The site on the DNA gyrase inhibitory protein of Gammaproteobacteria posed a mixed chemical problem: a binder had to cover aromatic and aliphatic side chains, satisfy the backbone hydrogen-bonding groups of exposed strands, and accommodate the charged residues around them. No experimental measurements were used, and all structures and binding effects were computational predictions.

Target sequence: MNYEIKQEEKRTVAGFHLVGPWEQTVKKGFEQLMMWVDSKNIVPKEWVAVYYDNPDETPAEKLRCDTVVTVPGYFTLPENSEGVILTEITGGQYAVAGSSCSR

Starting minibinder sequence: MTEEQKEILESLKENFLKLLEIFLEARRTNPEFKDVKQIPSIDLETGRLYFGVPDNEEAKKAVAEHLPKFLKAFKSIEEVVKKYR

The two are predicted to dock like this:
């Protein structure tokens, strides 16, 4: 079980902001995101979900999330990117975990 | 959409929701998770899982204690990514 804590720089992200029950909006958000990156020939590196609320304290219809991909800092939104947000995820310390790529 | 893209999409949907459920359960039972940010991300190029940790030892320890559950959820995505690299 391997992990490390790494300092990461802030990262530019693009995707969709959604409001509603997360079981529905996370699915819809990644669907919209995949269609958008495919249609614009964007090759995503990181796929990210950001959750802004606590469902124990916030009604489901008011829950907020983002489904986004990381893009280069110079990235600008292409034509016909209606509804796509361009923003940053916070830099700071991250737990980085995963298996080795060896079999 | 290609078959590869469809498979990745379904894995993202399933596993991000699973990761969220695991994190919410951990936060309810471990007060040290209260300040851990919920920004899980997956790097498809390297197959790595990232999530934010406040800069304190209690949060780092809590992440380490729950990491096996997070890795179990992540393995489904990793298998899909390896198939299409």
């Amino acid at each position: 079980m391997n992990y490390e804590i790494k300092q990461e720089e802030k990262r530019t992200v693009a995707g969709f902001h959604l409001v509603g029950p997360w079981e529905q909006t996370v699915k819809k958000g990644f669907e919209q995101l995949m269609m958008w990156v495919d249609s614009k020939n964007i090759v995503p590196k990181e796929w990210v979900a950001v959750y802004y609320d606590n469902p124990d304290e916030t009604p489901a219809e008011k829950l907020r999330c983002d489904t986004v991909v990381t893009v280069p800092g110079y990235f600008t939104l292409p034509e016909n990117s209606e509804g796509v947000i361009l923003t940053e995820i916070t830099g700071g310390q991250y737990a980085v975990a995963g298996s080795s790529c060896s079999r | 959409m290609t078959e590869e893209q469809k498979e990745i999409l379904e894995s993202l949907k399933e596993n991000f929701l699973k990761l969220l459920e695991i994190f919410l359960e951990a936060r309810r039972t471990n007060p040290e998770f209260k300040d851990v940010k919920q920004i899980p991300s997956i790097d498809l190029e390297t197959g790595r899982l990232y999530f934010g940790v406040p800069d304190n030892e209690e949060a780092k320890k809590a992440v380490a204690e729950h990491l096996p559950k997070f890795l179990k959820a992540f393995k489904s995505i990793e298998e899909v990514v390896k198939k299409y690299r």

The 85-residue starting binder laid its first helix against a target helix and neighbouring strand. Its two strands paired with target backbone around Trp47–Ala49 and Ala95–Ala97, and its second helix reached the target's N-terminus. Every swap was made in the binder, on the running best, initially this design.

## Trial 1

Taken alone, the Phe16 to Pro variant was predicted to bind far less tightly than the running best. Phe16, in the first helix, had nestled against target Phe30, Trp47, Val48 and Ala49; with proline, no reliable complex was modelled. Proline lacks both the aromatic ring and a backbone NH, so it probably compromised the packing and the helix together.

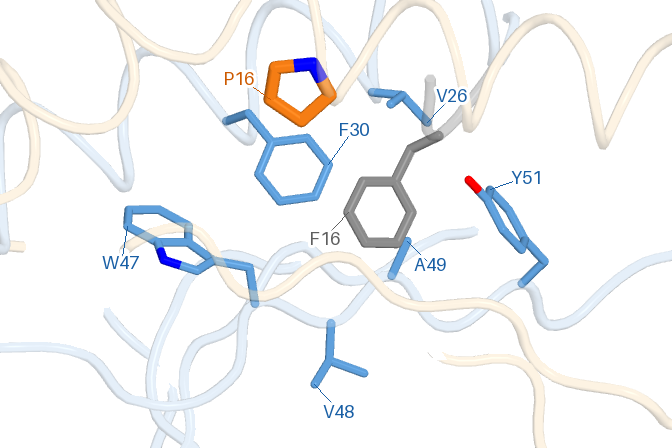
Phe16 to Pro, laid onto the earlier pose near target Phe30 and Trp47, with the old side chain gray, the new orange and target residues blue. Each close-up shows one of several predicted models, with close polar atoms joined by dashes; the description keeps to bonds found in a majority of the models.

## Trial 2

When the binder underwent Asp55 to Ser, its complex was predicted to form about as readily. The loop aspartate had only grazed target Gln93, and serine made no lasting contact, suggesting that the charge contributed little.

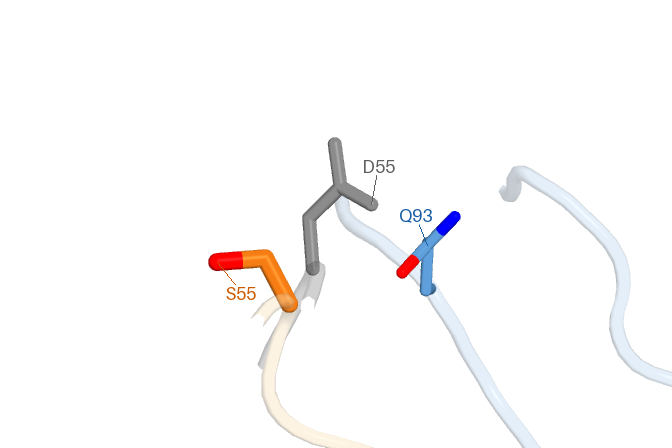
Asp55 to Ser beside target Gln93.

## Trial 3

For Leu49 to Met, predicted affinity roughly matched the running best. Both residues, in the second strand, hydrogen-bonded to target Ala97 backbone to backbone, an interaction available to either hydrophobic residue.

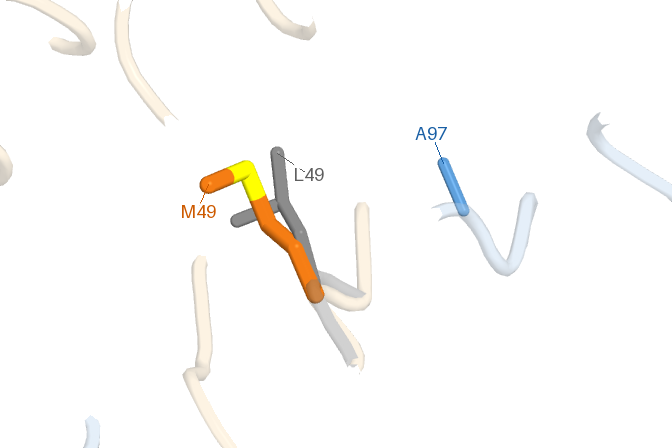
Leu49 to Met beside target Ala97.

## Trial 4

By itself, Leu71 to Asp was expected to leave binding about as tight as before. This second-helix position gave up its contact with target Ala97 and merely brushed target Met1. Binder Phe74 came to rest against both, perhaps compensating for the lost hydrophobic cover.

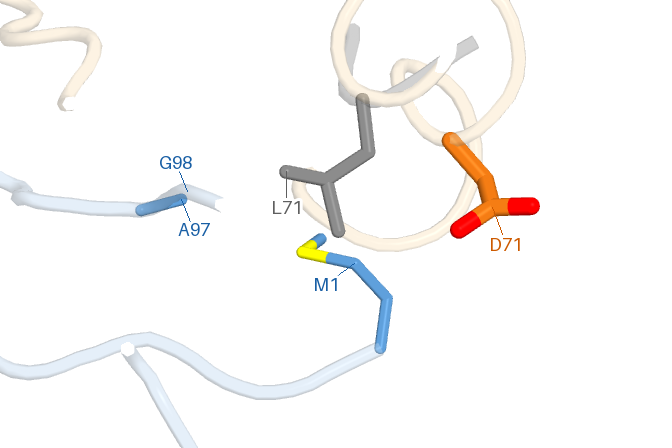
Leu71 to Asp near target Met1, Ala97 and Gly98.

## Trial 5

With Asn15 to Lys and Phe70 to Tyr, the complex was predicted to form about as readily. Neither helical position engaged the target steadily, before or after. A salt bridge from binder Arg28 to target Asp56 disappeared without evident net cost.

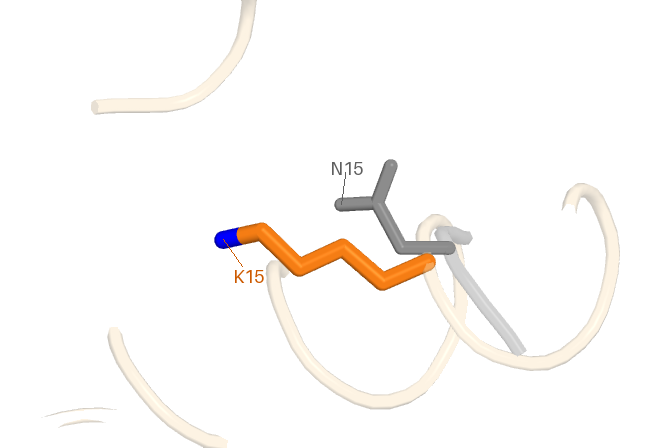
Asn15 to Lys, with no target residue close enough to draw.

## Trial 6

For Arg85 to Lys, computed affinity was essentially unchanged. The swap preserved the positive charge at the binder's C-terminus, where neither residue held a persistent target contact.

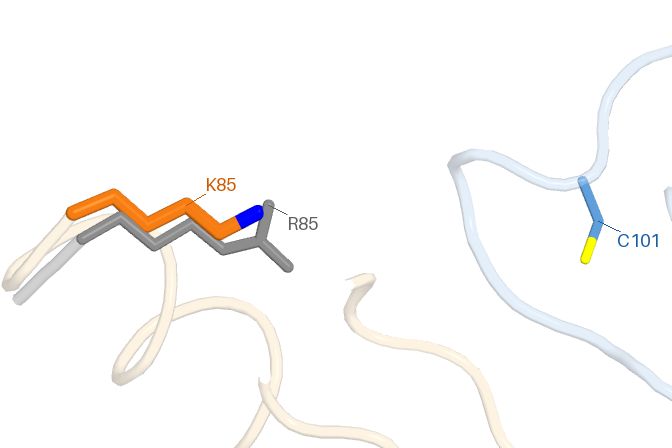
Arg85 to Lys near target Cys101.

## Trial 7

Taken alone, the Tyr50 to Ile variant was predicted to bind about as tightly as the running best. Tyrosine, in the second strand, had leaned on target Val96; isoleucine kept that contact and added target Tyr94. An aromatic ring thus seemed dispensable here.

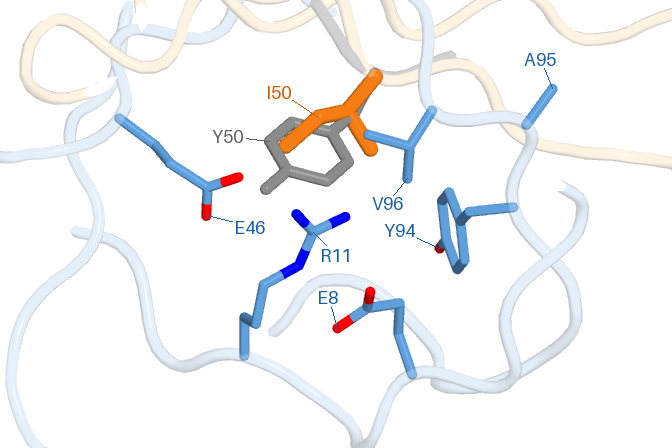
Tyr50 to Ile near target Tyr94 and Val96.

## Trial 8

When the binder underwent Phe51 to Val, its complex was predicted to form more readily, and this variant became the running best. The backbone hydrogen bond to target Ala95 persisted. Elsewhere, binder Pro40, Ser41 and Tyr50 gained contacts with target Ala49, Glu46 and Tyr94, respectively, although such gains had also accompanied neutral swaps. Valine is β-branched and favors extended backbone, so it may have steadied the second strand for pairing.

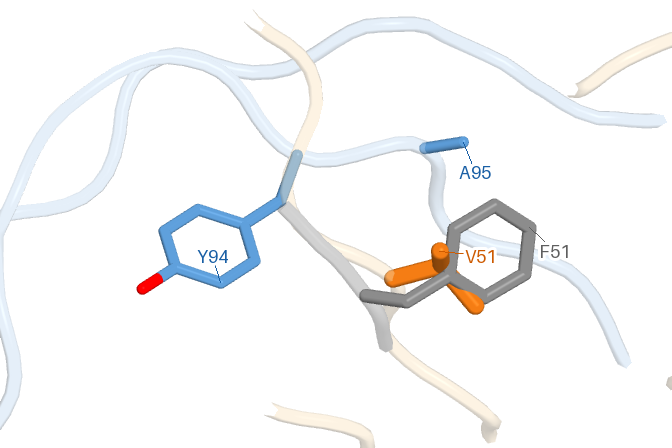
Phe51 to Val beside target Tyr94 and Ala95.

## Trial 9

For Met1 to Ala, Phe16 to Tyr and Pro54 to Ile together, predicted affinity fell far below the running best. No dependable binding arrangement emerged. Binder Met1 had touched target Met34, while loop residue Pro54 had no steady partner. A tyrosine hydroxyl might have crowded the hydrophobic patch around target Phe30 and Trp47 that Phe16 occupied, but the three effects could not be separated.

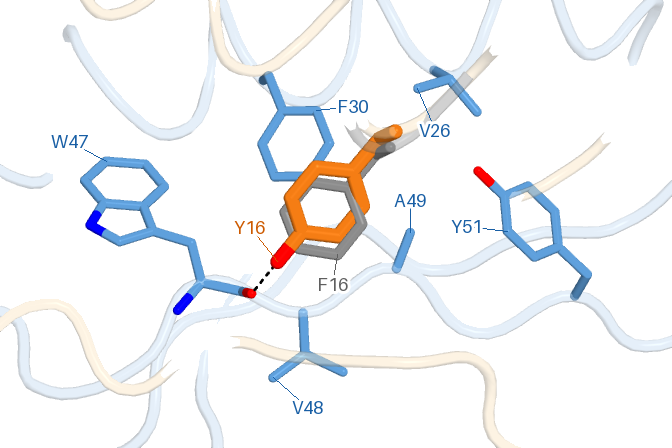
Phe16 to Tyr near target Phe30, Trp47, Val48 and Ala49.

## Trial 10

Taken together, Gln5 to Arg, Phe16 to His and Arg27 to Leu gave a variant expected to bind about as tightly as the running best. All lay in the first helix. Arg5 turned a hydrogen bond with target Asp38 into a salt bridge, and position 27 remained peripheral. His16 retained contact with target Phe30 and Val48 and hydrogen-bonded to the target Trp47 backbone. A compact, polar ring therefore appeared acceptable, at least with these accompanying swaps.

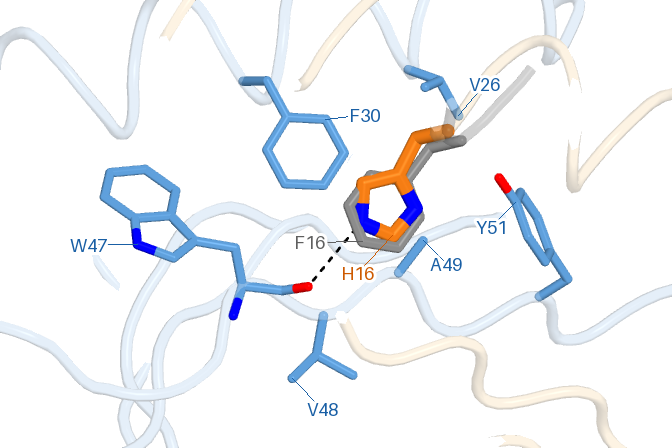
Phe16 to His near target Phe30, Trp47 and Val48.

## Trial 11

With Tyr50 to Lys, the complex was predicted to form about as readily. Lysine kept the contact with target Val96, lost target Tyr94, and formed salt bridges with target Glu8 and Glu46. It also approached the positively charged target Arg11, and that repulsion may have offset the new ion pairs.

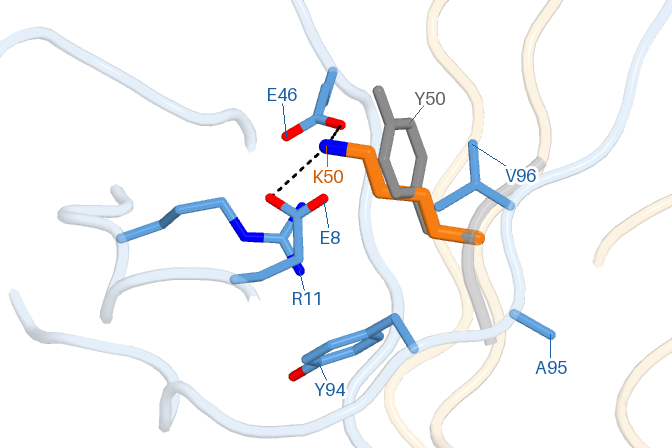
Tyr50 to Lys among target Glu8, Arg11, Glu46 and Val96.

## Trial 12

For Gly52 to Asn, predicted affinity increased, and the swap was carried forward. Glycine, at the end of the second strand, had scarcely reached target Gln93 and Tyr94, whereas asparagine rested against Tyr94. Binder Lys37 also gained contacts with target Val50 and Tyr52. A side chain here plausibly added contact surface while restraining a flexible backbone.

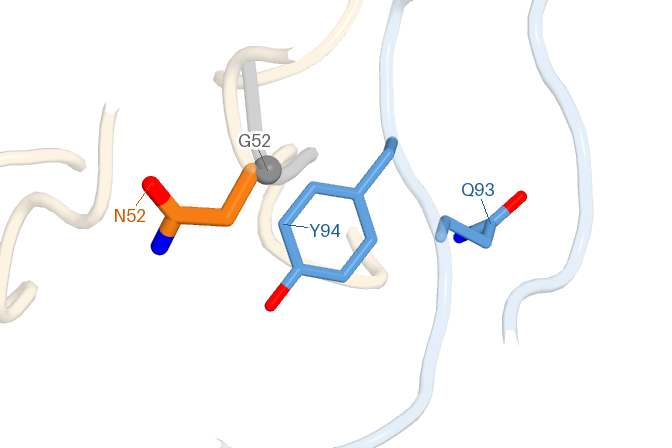
Gly52 to Asn beside target Gln93 and Tyr94.

## Trial 13

Taken together, Lys37 to Val and Gln38 to Phe were predicted to tighten binding, and both entered the running best. In the loop before the first strand, Val37 kept lysine's contact with target Tyr52 but not with target Val50. Phe38, like glutamine, lay against target Tyr51 and hydrogen-bonded to it through the backbone. Nonpolar side chains may have suited these tyrosines better, though neither swap was tested alone.

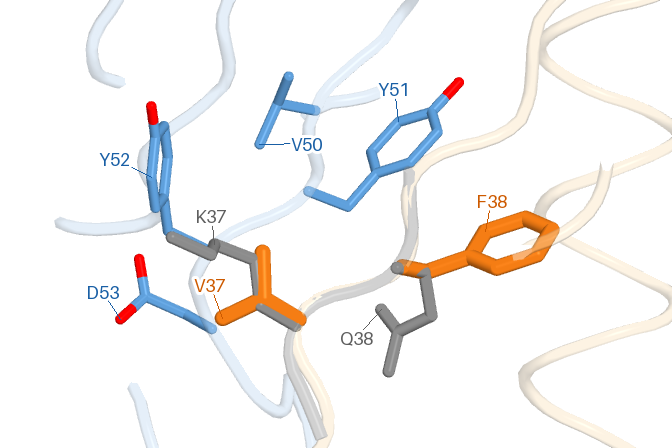
Lys37 to Val and Gln38 to Phe near target Val50, Tyr51 and Tyr52.

## Trial 14

When the binder underwent Leu12 to Ala, Lys13 to Tyr and Leu20 to Tyr, its complex was predicted to form far less readily. Ala12 no longer reached target Trp47. Tyr13 touched target Lys27 and Phe30 but forfeited the salt bridge to target Glu31, while Tyr20 placed a bulkier ring against leucine's partners, target Trp22 and Tyr51. Any of these changes could have spoiled the fit of the first helix.

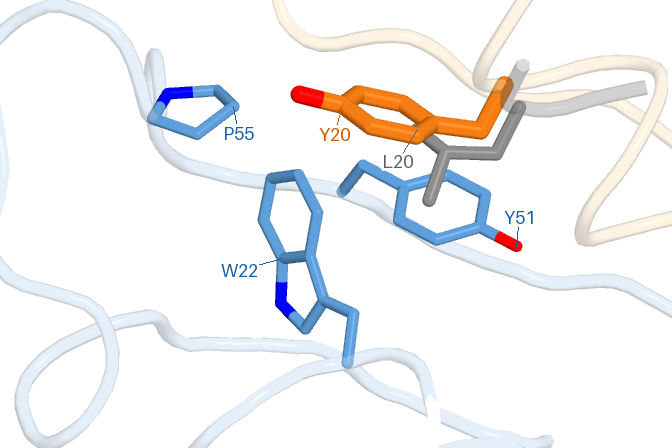
Leu20 to Tyr near target Trp22, Tyr51 and Pro55.

## Trial 15

For Leu12 to Met, Val36 to Gln and Phe70 to Leu, predicted affinity rose, and all three swaps were kept. Met12 preserved the contact with target Trp47, which binder Ile42 now also touched as binder Leu44 withdrew. Loop position 36 still only skimmed target Tyr51, and position 70 stayed off the interface. Flexible methionine may have fitted the indole ring better, but the contacts did not identify the responsible swap.

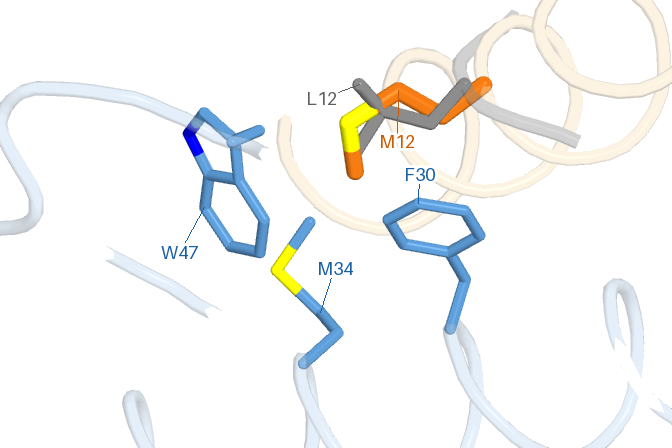
Leu12 to Met near target Phe30, Met34 and Trp47.

## Trial 16

Taken together, Leu24 to Asn and Tyr50 to Lys gave a variant predicted to bind less tightly than the running best. Asn24, in the first helix, still met target Pro55, and Lys50 again bridged target Glu8 and Glu46 near Arg11. Since Lys50 alone had been neutral on an earlier design, suspicion fell on asparagine, which favors helices less than leucine and is a more polar partner for proline.

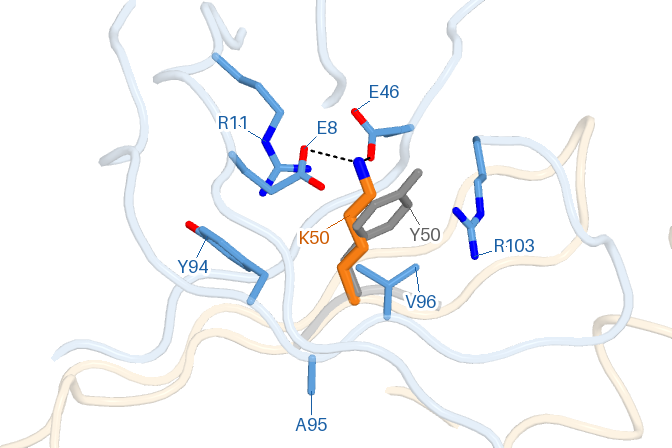
Tyr50 to Lys near target Glu8, Arg11 and Glu46, in the variant with Asn24.

## Trial 17

With Tyr50 to Lys and Leu67 to Ile, the complex was predicted to form far less readily. Lys50 made the same salt bridges. Ile67 kept target Tyr3 but lost target Ala97, and the first helix shed contacts with target Phe30, Met34 and Asp38. Neutral variants had also lost that Ala97 contact, so it was an insufficient explanation. β-Branching within the second helix may have disturbed the binder's packing, although this swap was not isolated.

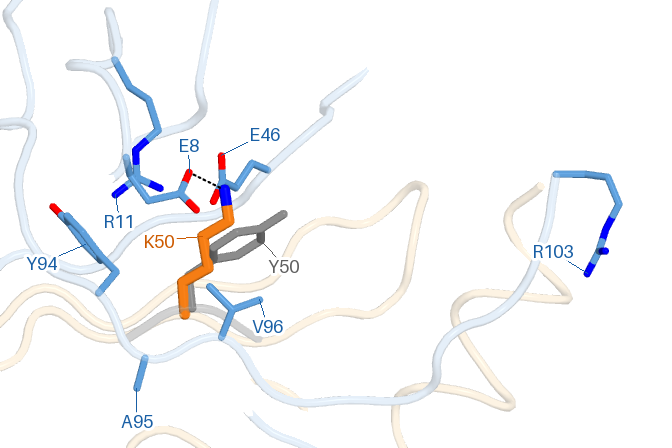
Tyr50 to Lys near target Glu8, Glu46 and Val96, in the variant with Ile67.

## Trial 18

For Gln5 to Lys, Leu24 to Asn and Tyr50 to Lys, computed affinity decreased relative to the running best. Lys5 replaced the hydrogen bond to target Asp38 with a salt bridge, while Asn24 and Lys50 met the same partners as in trial 16. Again, binder Arg27 lost its hydrogen bond to target Asn54, and binder Ile39 its contact with target Ile89. The extra ion pair did not rescue the combination.

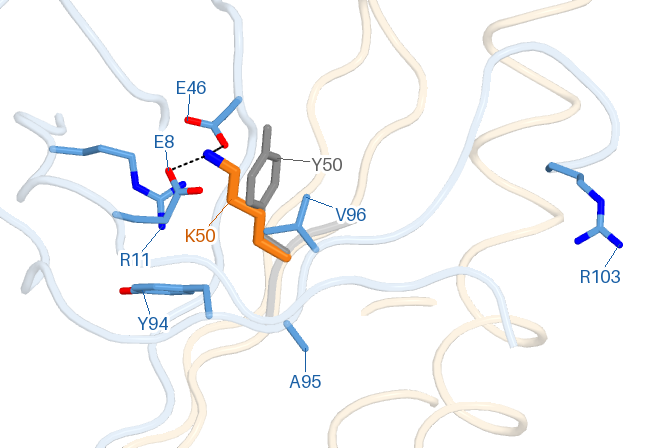
Tyr50 to Lys near target Glu8, Arg11 and Glu46, in the variant with Lys5 and Asn24.

## Final design and target preferences

The best design overall came from trial 15 and carried Met12, Gln36, Val37, Phe38, Val51, Asn52 and Leu70. It was predicted to bind far better than the start, with a confidently modelled interface.

Final sequence: MTEEQKEILESMKENFLKLLEIFLEARRTNPEFKDQVFIPSIDLETGRLYVNVPDNEEAKKAVAEHLPKLLKAFKSIEEVVKKYR

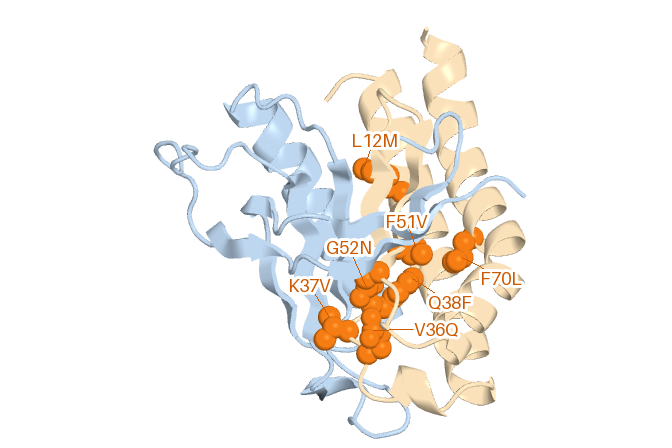
The final complex, with the target pale blue, the binder pale orange and side chains differing from the start as orange spheres.

The predictions favored a hydrophobic first-helix face: binder Leu9 against target Phe30 and Met34, Met12 against target Trp47, Phe16 between target Phe30 and Ala49, Leu20 against target Trp22 and Tyr51, and Leu24 against target Pro55. Backbone pairing carried the strands, from binder residues 38, 40 and 42 to target Tyr51, Ala49 and Trp47, and from 47, 49, 51 and 53 to target Ser99, Ala97, Ala95 and Gln93. Here the models preferred valine at binder position 51, asparagine over glycine at 52, and the nonpolar Val37–Phe38 pair beside the target's tyrosines.

Proline at binder position 16 was the clearest thing to avoid. Tyr16, Asn24, Ile67 and the Ala12–Tyr13–Tyr20 set were disfavored too, but were tested only in combinations. Added salt bridges from binder positions 5 and 50 brought no evident benefit. Overall, the predictions favored well-fitted nonpolar surfaces and sound strand pairing over additional charge.